# Minibinder variants against the chemotaxis protein CheW

The target was CheW from Paenibacillus, an adaptor protein that couples bacterial chemoreceptors to the kinase CheA. The site lay across several strands and the neighboring helices and loops, and mixed nonpolar side chains with acidic residues and exposed backbone.

Target sequence: MDTLQGEQFIELSVGSETCALRIKDIHEIIKMQGVTDIPFSKPTVKGVINLRGRIIPVMSLRNLLGMPDESYTKTSRIIIICRHEELIGLIVDKVNHITAYEEIHSPLSAAYEESSHGVFLGIASRGEQLIGILELEGLLGN

The binder was a helical miniprotein of 65 residues.

Starting sequence: PKNLTKKEKRAMLYFMLLNLRAKGQAKNAKEGLIALKEEIAREKPDLVATDAEMDAQVKKVWPGQ

The two are predicted to dock like this:
């Protein structure tokens, strides 16, 4: 409930960056499939997919993080997350592995971090590597 | 209050830049450095960071610039 230290994460790649999502937020991970465009959608919404009969909106994690679009590759994946019984797909460049982090820097000092719209909970470090731990409410709430 | 370690400062600067980019407040390395300095002055005025320290994290967020 209160700490990231005991949780398991899926580590993923977006561009040259490494991010992480809490495993408990993930419904499943699927290979890229054709995404049906939705006219007049936000740039972050790429369209919809049909997942076993359910129509699921798919968003670009790159765009949600303020990065430009790139072509999909053989390592690209759709991470299906579940929020309040709604399924949403997030396109990522690669899914790496499941891990826990020993060093997590949460700059959530009370005075400054009340941007309830921040997209990261904190930063994990593994040696010189920094990993952004994603906050789904801020990421998806716009 | 305790001084930030080198790792903590690195993580804080990176965190701030990632959020600035996600919010559309910086789109490239030049804008990132400017926005970071403004954010530090406004939100973390006690954070002491050199131009080299900030530039190192700016280049991680916008590589090749």
């Amino acid at each position: 409930m209160d700490t990231l230290q005991g949780e398991q994460f899926i580590e993923l790649s977006v561009g040259s960056e490494t991010c992480a999502l809490r495993i408990k937020d993930i419904h499943e991970i699927i290979k890229m499939q054709g995404v049906t465009d939705i006219p007049f959608s936000k740039p972050t919404v790429k369209g919809v997919i049909n997942l076993r009969g359910r129509i699921i909106p798919v968003m670009s994690l790159r765009n949600l993080l303020g990065m430009p679009d790139e072509s999909y590759t053989k390592t690209s994946r759709i991470i299906i997350i579940c929020r309040h019984e709604e399924l949403i797909g997030l396109i990522v460049d690669k899914v790496n592995h499941i891990t826990a982090y020993e060093e997590i820097h949460s700059p959530l000092s009370a005075a400054y971090e009340e941007s309830s719209h921040g997209v990261f909970l904190g930063i994990a470090s593994r040696g010189e590597q920094l990993i952004g731990i994603l906050e789904l409410e801020g990421l998806l709430g716009n | 209050p305790k001084n930030l370690t080198k790792k903590e400062k690195r993580a804080m600067l990176y965190f701030m830049l990632l959020n600035l980019r996600a919010k559309g407040q910086a789109k490239n390395a030049k804008e990132g450095l400017i926005a970071l300095k403004e954010e530090i002055a406004r939100e973390k005025p006690d954070l002491v960071a050199t131009d080299a320290e900030m530039d190192a994290q700016v280049k991680k967020v916008w590589p090749g610039q």

Every structure here was computed, and every statement about binding was inferred from those models without any measurement. Each mutant was made from, and compared with, the baseline, meaning the best design up to that point. Target residues are marked as CheW's, and all other residues belong to the binder.

1. Y14K was predicted to bind far worse than the starting baseline. In helix 1, Y14 had rested against CheW I123 and L130, nonpolar residues on the strands. The lysine mutant could not be placed reliably on the target, so its contacts were unknown. A flexible, charged side chain was probably a poor replacement for an aromatic ring over this patch.

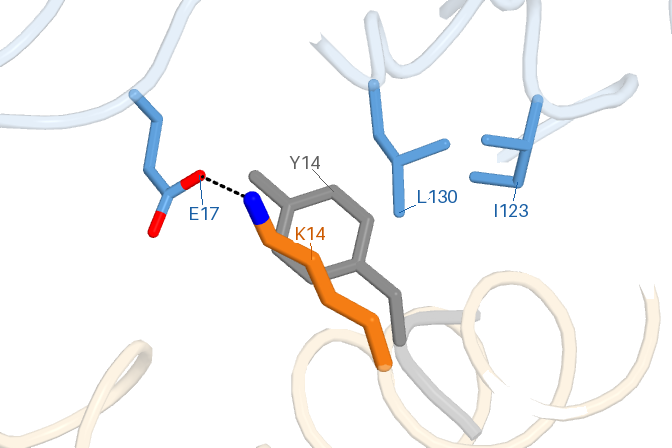
Y14K beside CheW E17, I123 and L130, with the old side chain in gray, the new one in orange and target residues in blue. Each close-up shows one of several predicted models, with close polar atoms joined by dashes; the text goes by what most predictions agree on, which may be fewer bonds.

2. K23F left predicted binding about the same, and the baseline was kept. K23 in helix 1 had only grazed CheW H117, whereas the phenylalanine lay against CheW loop residues G118 and V119. Elsewhere, M12 gained contact with CheW L108. The ring seemed to be tolerated, but the added contact brought no clear advantage.

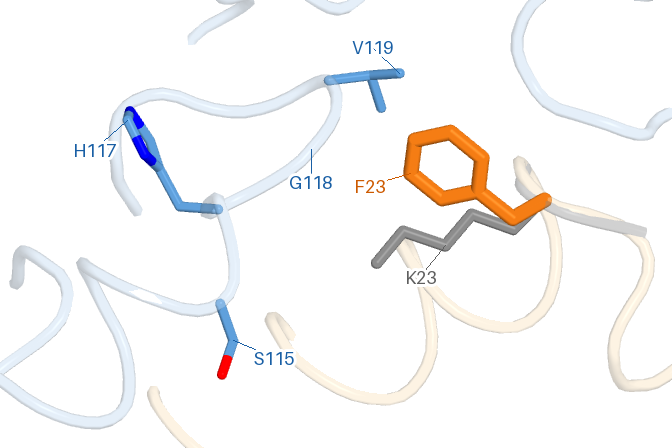
K23F with CheW S115, H117, G118 and V119.

3. R21Q was strongly disfavored by the calculation. From helix 1, R21 had formed a salt bridge with CheW E17, donated a hydrogen bond to the backbone of CheW L65, and lain along CheW G66 and M67. The mutant had no dependable binding arrangement. Glutamine can form hydrogen bonds, but it is shorter and neutral, and probably could not reproduce this combination.

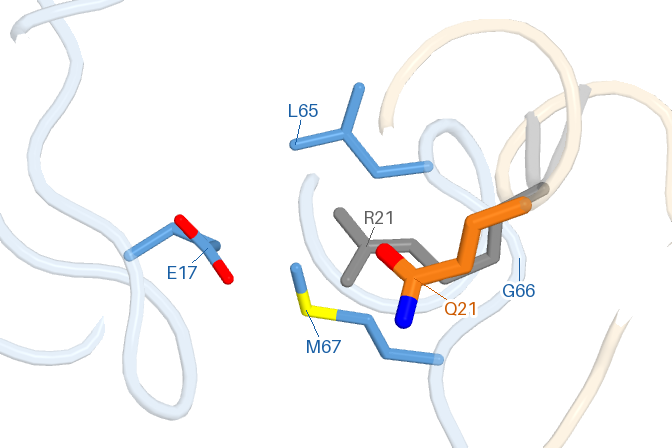
R21Q with CheW E17, L65, G66 and M67.

4. R10A made little difference to predicted binding and was not carried forward. R10 in helix 1 had formed a salt bridge with CheW E128, hydrogen-bonded to the backbone of CheW G127 and touched CheW L130. Alanine made no persistent contact. The binder shifted, bringing F15 onto CheW L130 and G132, while K7 lost its salt bridge to CheW E103 and A11 left CheW H105 and I123. The new packing may have offset these losses.

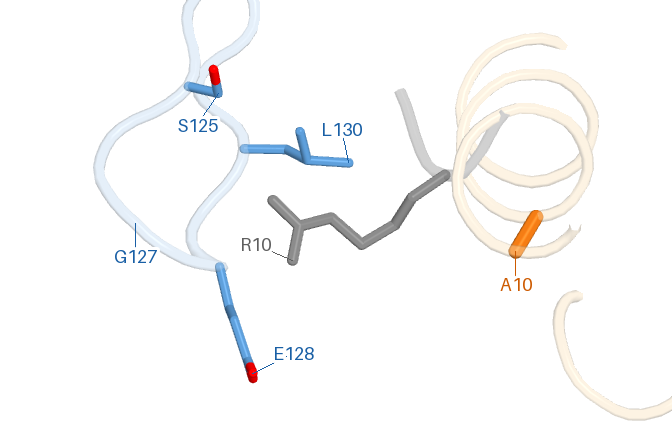
R10A near CheW S125, G127, E128 and L130.

5. R21L with K60A was predicted to diminish binding greatly, and no reliable complex emerged. Leucine could supply neither the charge that R21 had paired with CheW E17 nor its hydrogen bond to CheW L65. K60, in helix 3, had only brushed CheW S16, E128 and L130. Loss of the arginine was the likelier cause, given mutant 3, although the two substitutions were not separated.

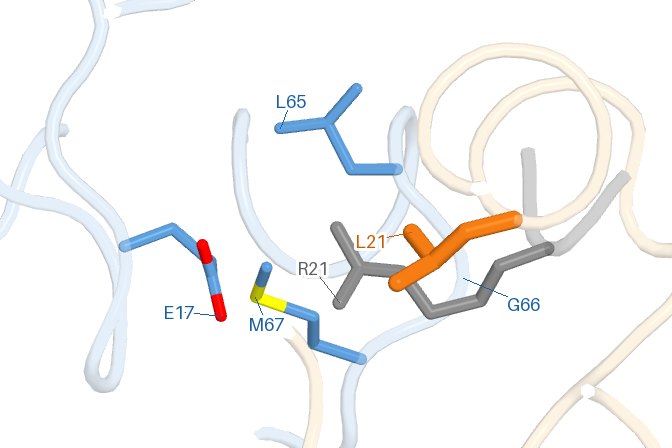
R21L beside CheW E17, L65, G66 and M67.

6. The combination of R21I and V61Y was heavily disfavored by the calculation, which left the binder's placement uncertain. Isoleucine put a branched, nonpolar side chain where arginine had made polar contacts. V61 in helix 3 had barely reached CheW E17, and any effect of the larger tyrosine could not be distinguished from that of R21I.

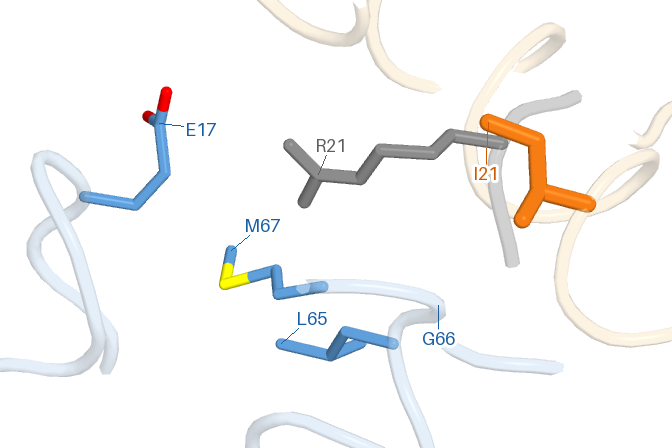
R21I near CheW E17, L65, G66 and M67.

7. The M12V and A22K mutant was predicted to bind much worse. Both positions lay in helix 1, where M12 had touched CheW P107 and A22 had nestled against CheW L65 and V119. The model gave no trustworthy new contacts. A long, charged lysine may not have fitted the nonpolar spot occupied by alanine, and valine is also less suited to a helix than methionine.

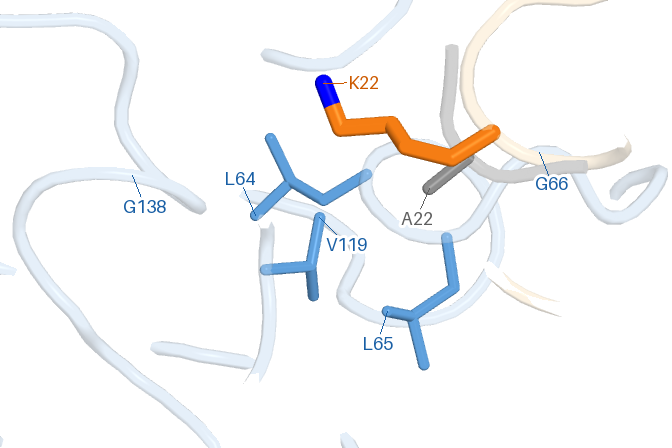
A22K with CheW L64, L65, G66, V119 and G138.

8. R10Y together with L18V was predicted to diminish binding. L18 in helix 1 had leaned on CheW F120, and the mutant found no well-defined position on the target. Because R10 had been dispensable in mutant 4, one plausible explanation was that valine fell short of the CheW ring. A bulky tyrosine at position 10 could, however, have caused trouble that alanine did not.

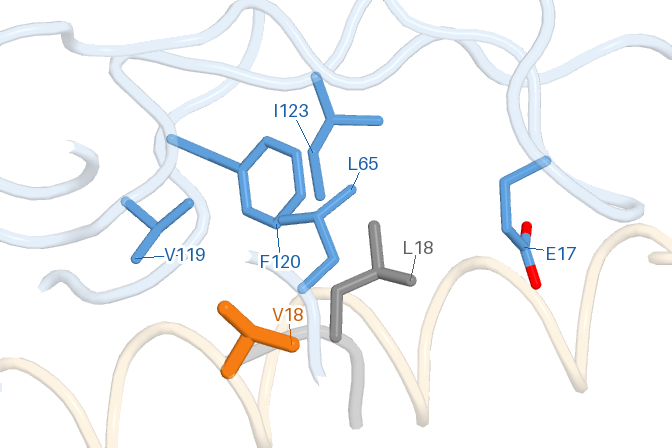
L18V with CheW E17, L65, V119, F120 and I123.

9. Y14E was sharply disfavored by the calculation, and its contacts could not be assigned with confidence. Glutamate removed the ring that had covered CheW I123 and L130 and introduced a negative charge near CheW E17. Since lysine had also fared badly here, loss of aromatic packing or the cost of burying a charge explained both results better than repulsion alone.

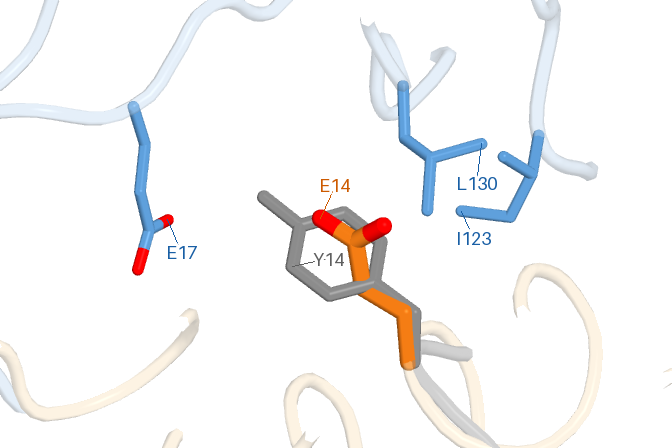
Y14E laid onto the earlier design's pose, with CheW E17, I123 and L130.

10. With R21M and K44M, the design was predicted to bind far worse. K44, in a loop, had lain against CheW Y112, and neither methionine could be placed reliably. Methionine keeps much of arginine's flexibility but lacks its charged, hydrogen-bonding tip. Every replacement of R21 shared that deficit, which suggested a common cause, though K44M may have contributed here.

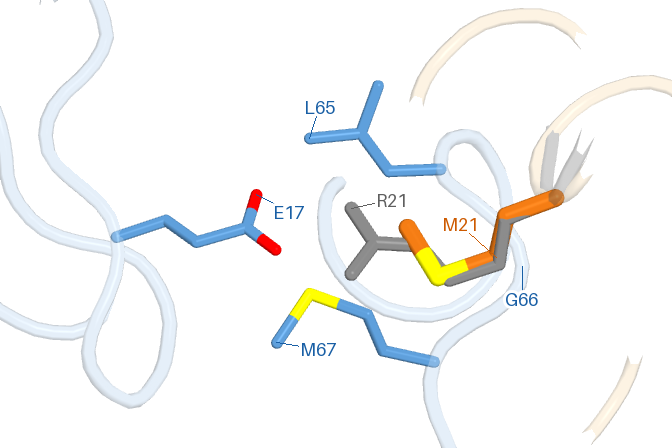
R21M laid onto the earlier design's pose, with CheW E17, L65, G66 and M67.

11. E43M plus P63Q was disfavored by the calculation, so the starting design remained the baseline. E43 in helix 2 had rested on CheW Y112, whereas methionine only skimmed CheW A111, E114 and S115. Loop position 63 lost its faint contact with CheW S16. The binder shifted, and K7 and R10 lost their salt bridges. New contacts, including a hydrogen bond from Y14 to CheW E17, apparently did not compensate for the combined changes.

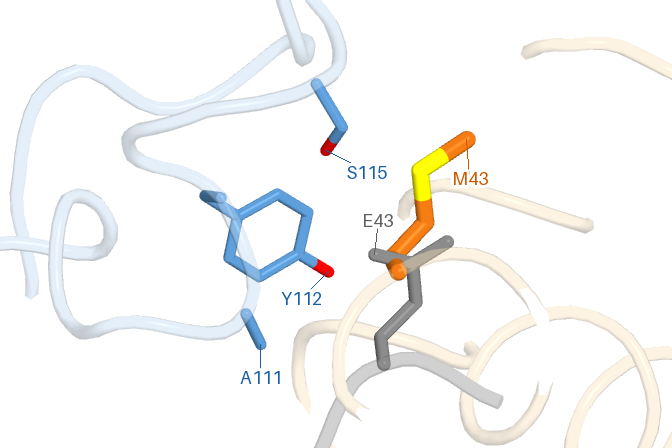
E43M beside CheW A111, Y112 and S115.

12. M12Q with K23F was predicted to boost binding, and this mutant became the baseline. Where methionine had simply touched CheW P107, Q12 lay against CheW P107 and L108 and hydrogen-bonded to the backbone of CheW S106 and L108. F23 covered CheW H117, G118 and V119, while L4 and K44 also reached CheW L108. K23F alone had been neutral, which pointed to the glutamine, whose amide can both donate and accept hydrogen bonds. Whether it needed F23 alongside it was not tested.

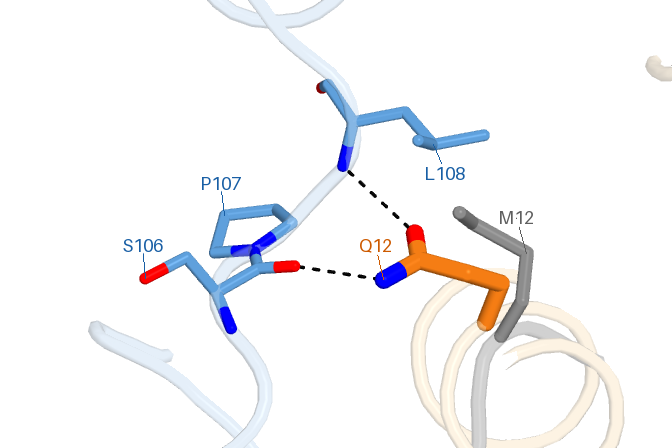
M12Q with CheW S106, P107 and L108.

13. E8W and N19Q, both in helix 1, were together favored by the calculation and were carried forward. E8 had scarcely met CheW H105. Tryptophan spread over the strands at CheW I123, A124, S125 and L130 and hydrogen-bonded to CheW E103 and H105. Q19 kept the asparagine's bond to the backbone of CheW V119, added one to that of CheW S109, and packed against CheW G118 and V119 instead of CheW Y112. As the binder shifted, K7 traded its salt bridge for hydrogen bonds to CheW S125 and G127. The broad ring, the longer amide or both could have produced the gain.

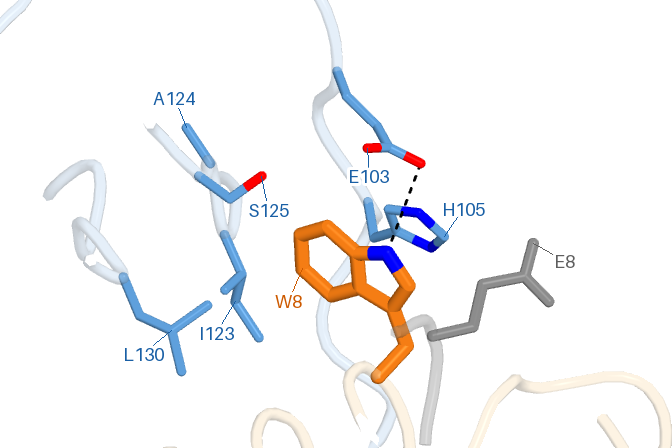
E8W with CheW E103, H105, I123, A124, S125 and L130.

14. F15L combined with L18Y was predicted to diminish binding severely. In the middle of helix 1, F15 had sat among CheW F120, I123, L130, I131 and G132, with L18 alongside on CheW E17 and F120. No convincing complex was obtained. Shrinking one side chain while enlarging its neighbor probably spoiled the fit to this largely nonpolar surface, but neither substitution was isolated.

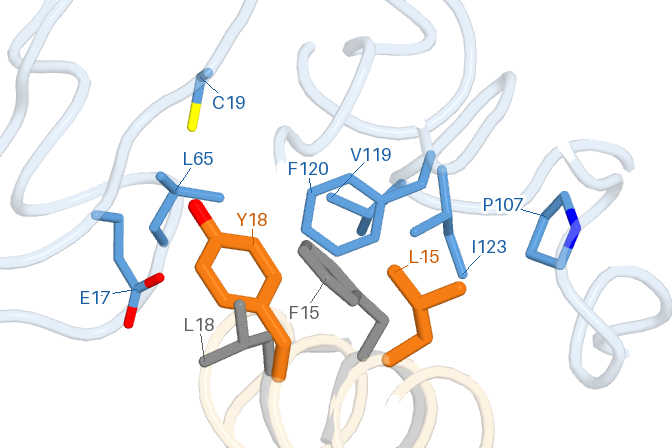
F15L and L18Y laid onto the earlier design's pose, with CheW E17, C19, L65, P107, V119, F120 and I123.

15. K2L was predicted to bind better and became the new baseline. K2, in the N-terminal loop, had made no lasting contact with the target. Leucine settled against CheW L108, which Q12 and K44 also touched. The gain plausibly came from shielding more of that nonpolar side chain from water.

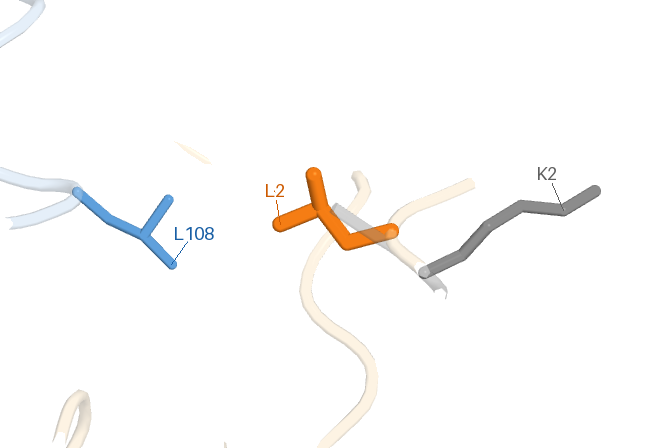
K2L beside CheW L108.

16. Q12F was strongly disfavored by the calculation, and glutamine was retained. Phenylalanine did find packing partners in CheW H105, L108 and I123, but the hydrogen bonds to the backbone of CheW S106 and L108 disappeared, and L47 lost contact with CheW L108. Taken with the earlier change from methionine, this suggested that satisfying the target's backbone mattered more at position 12 than nonpolar bulk.

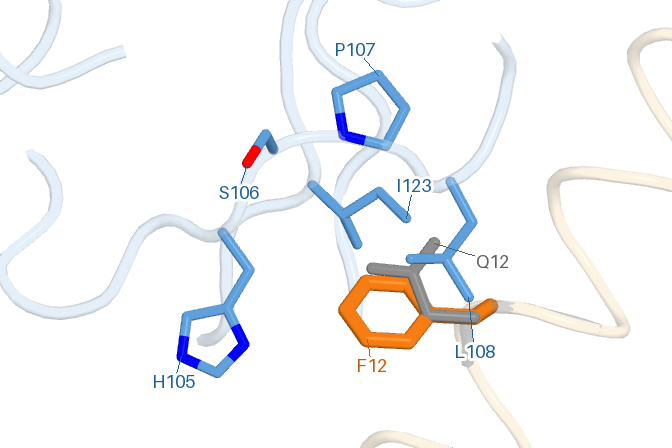
Q12F with CheW H105, S106, P107, L108 and I123.

17. The K7N and L18M mutant was predicted to bind far worse, leaving the baseline unchanged. In helix 1, N7 hydrogen-bonded to CheW E103 in place of lysine's bonds to CheW S125 and G127. M18 still touched CheW F120 but no longer CheW E17. The binder moved, and although R21 regained its salt bridge to CheW E17, W8 lost its hydrogen bond to CheW H105 and its packing against CheW E103 and I123. Unseating the tryptophan may have been costly, and either substitution could have caused it.

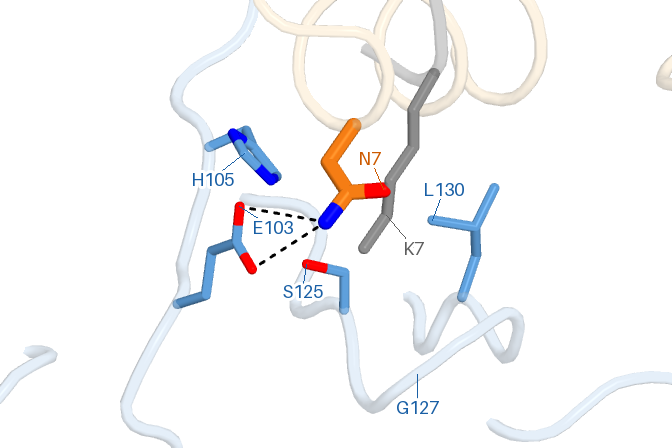
K7N with CheW E103, H105, S125, G127 and L130.

The best design overall was mutant 15, which carried K2L, E8W, M12Q, N19Q and K23F. It was predicted to bind far better than the starting design, and its interface was modelled with confidence.

Final sequence: PLNLTKKWKRAQLYFMLLQLRAFGQAKNAKEGLIALKEEIAREKPDLVATDAEMDAQVKKVWPGQ

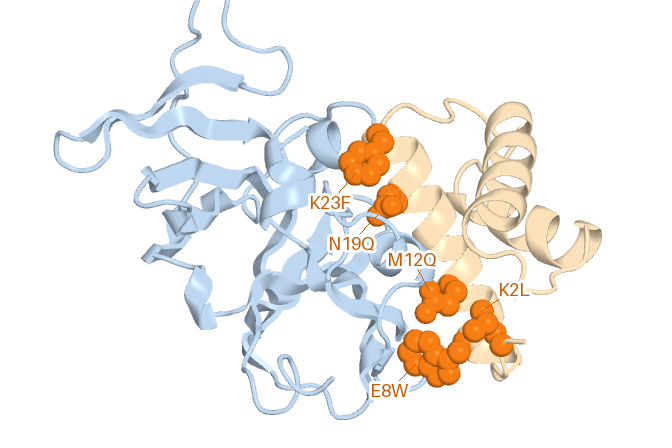
The whole final complex, with CheW in pale blue, the binder in pale orange and the side chains that differ from the start as orange spheres.

Against this site, the predictions favored an interface carried by helix 1, with a nonpolar middle. W8, F15 and L18 covered the surface around CheW F120, I123 and L130, the small A22 fitted against CheW L65, and Y14 both packed against and hydrogen-bonded to CheW E17. Around that middle, the favored design matched target backbone with polar side chains: Q12 at CheW S106 and L108, Q19 at CheW V119, and R21 at CheW L65. K7 reached CheW S125 and G127. Outside the helix, leucine was preferred to lysine at position 2, beside CheW L108, while E43 and K44 rested on CheW Y112.

The clearest things to avoid, by the calculation, were a charge at position 14, replacement of R21, and phenylalanine in place of Q12. Changes to K7, F15, L18, A22 and E43 were also disfavored, though only in double mutants, so those cautions were less certain. Removing a salt bridge with R10A or adding packing with K23F did little alone to predicted binding.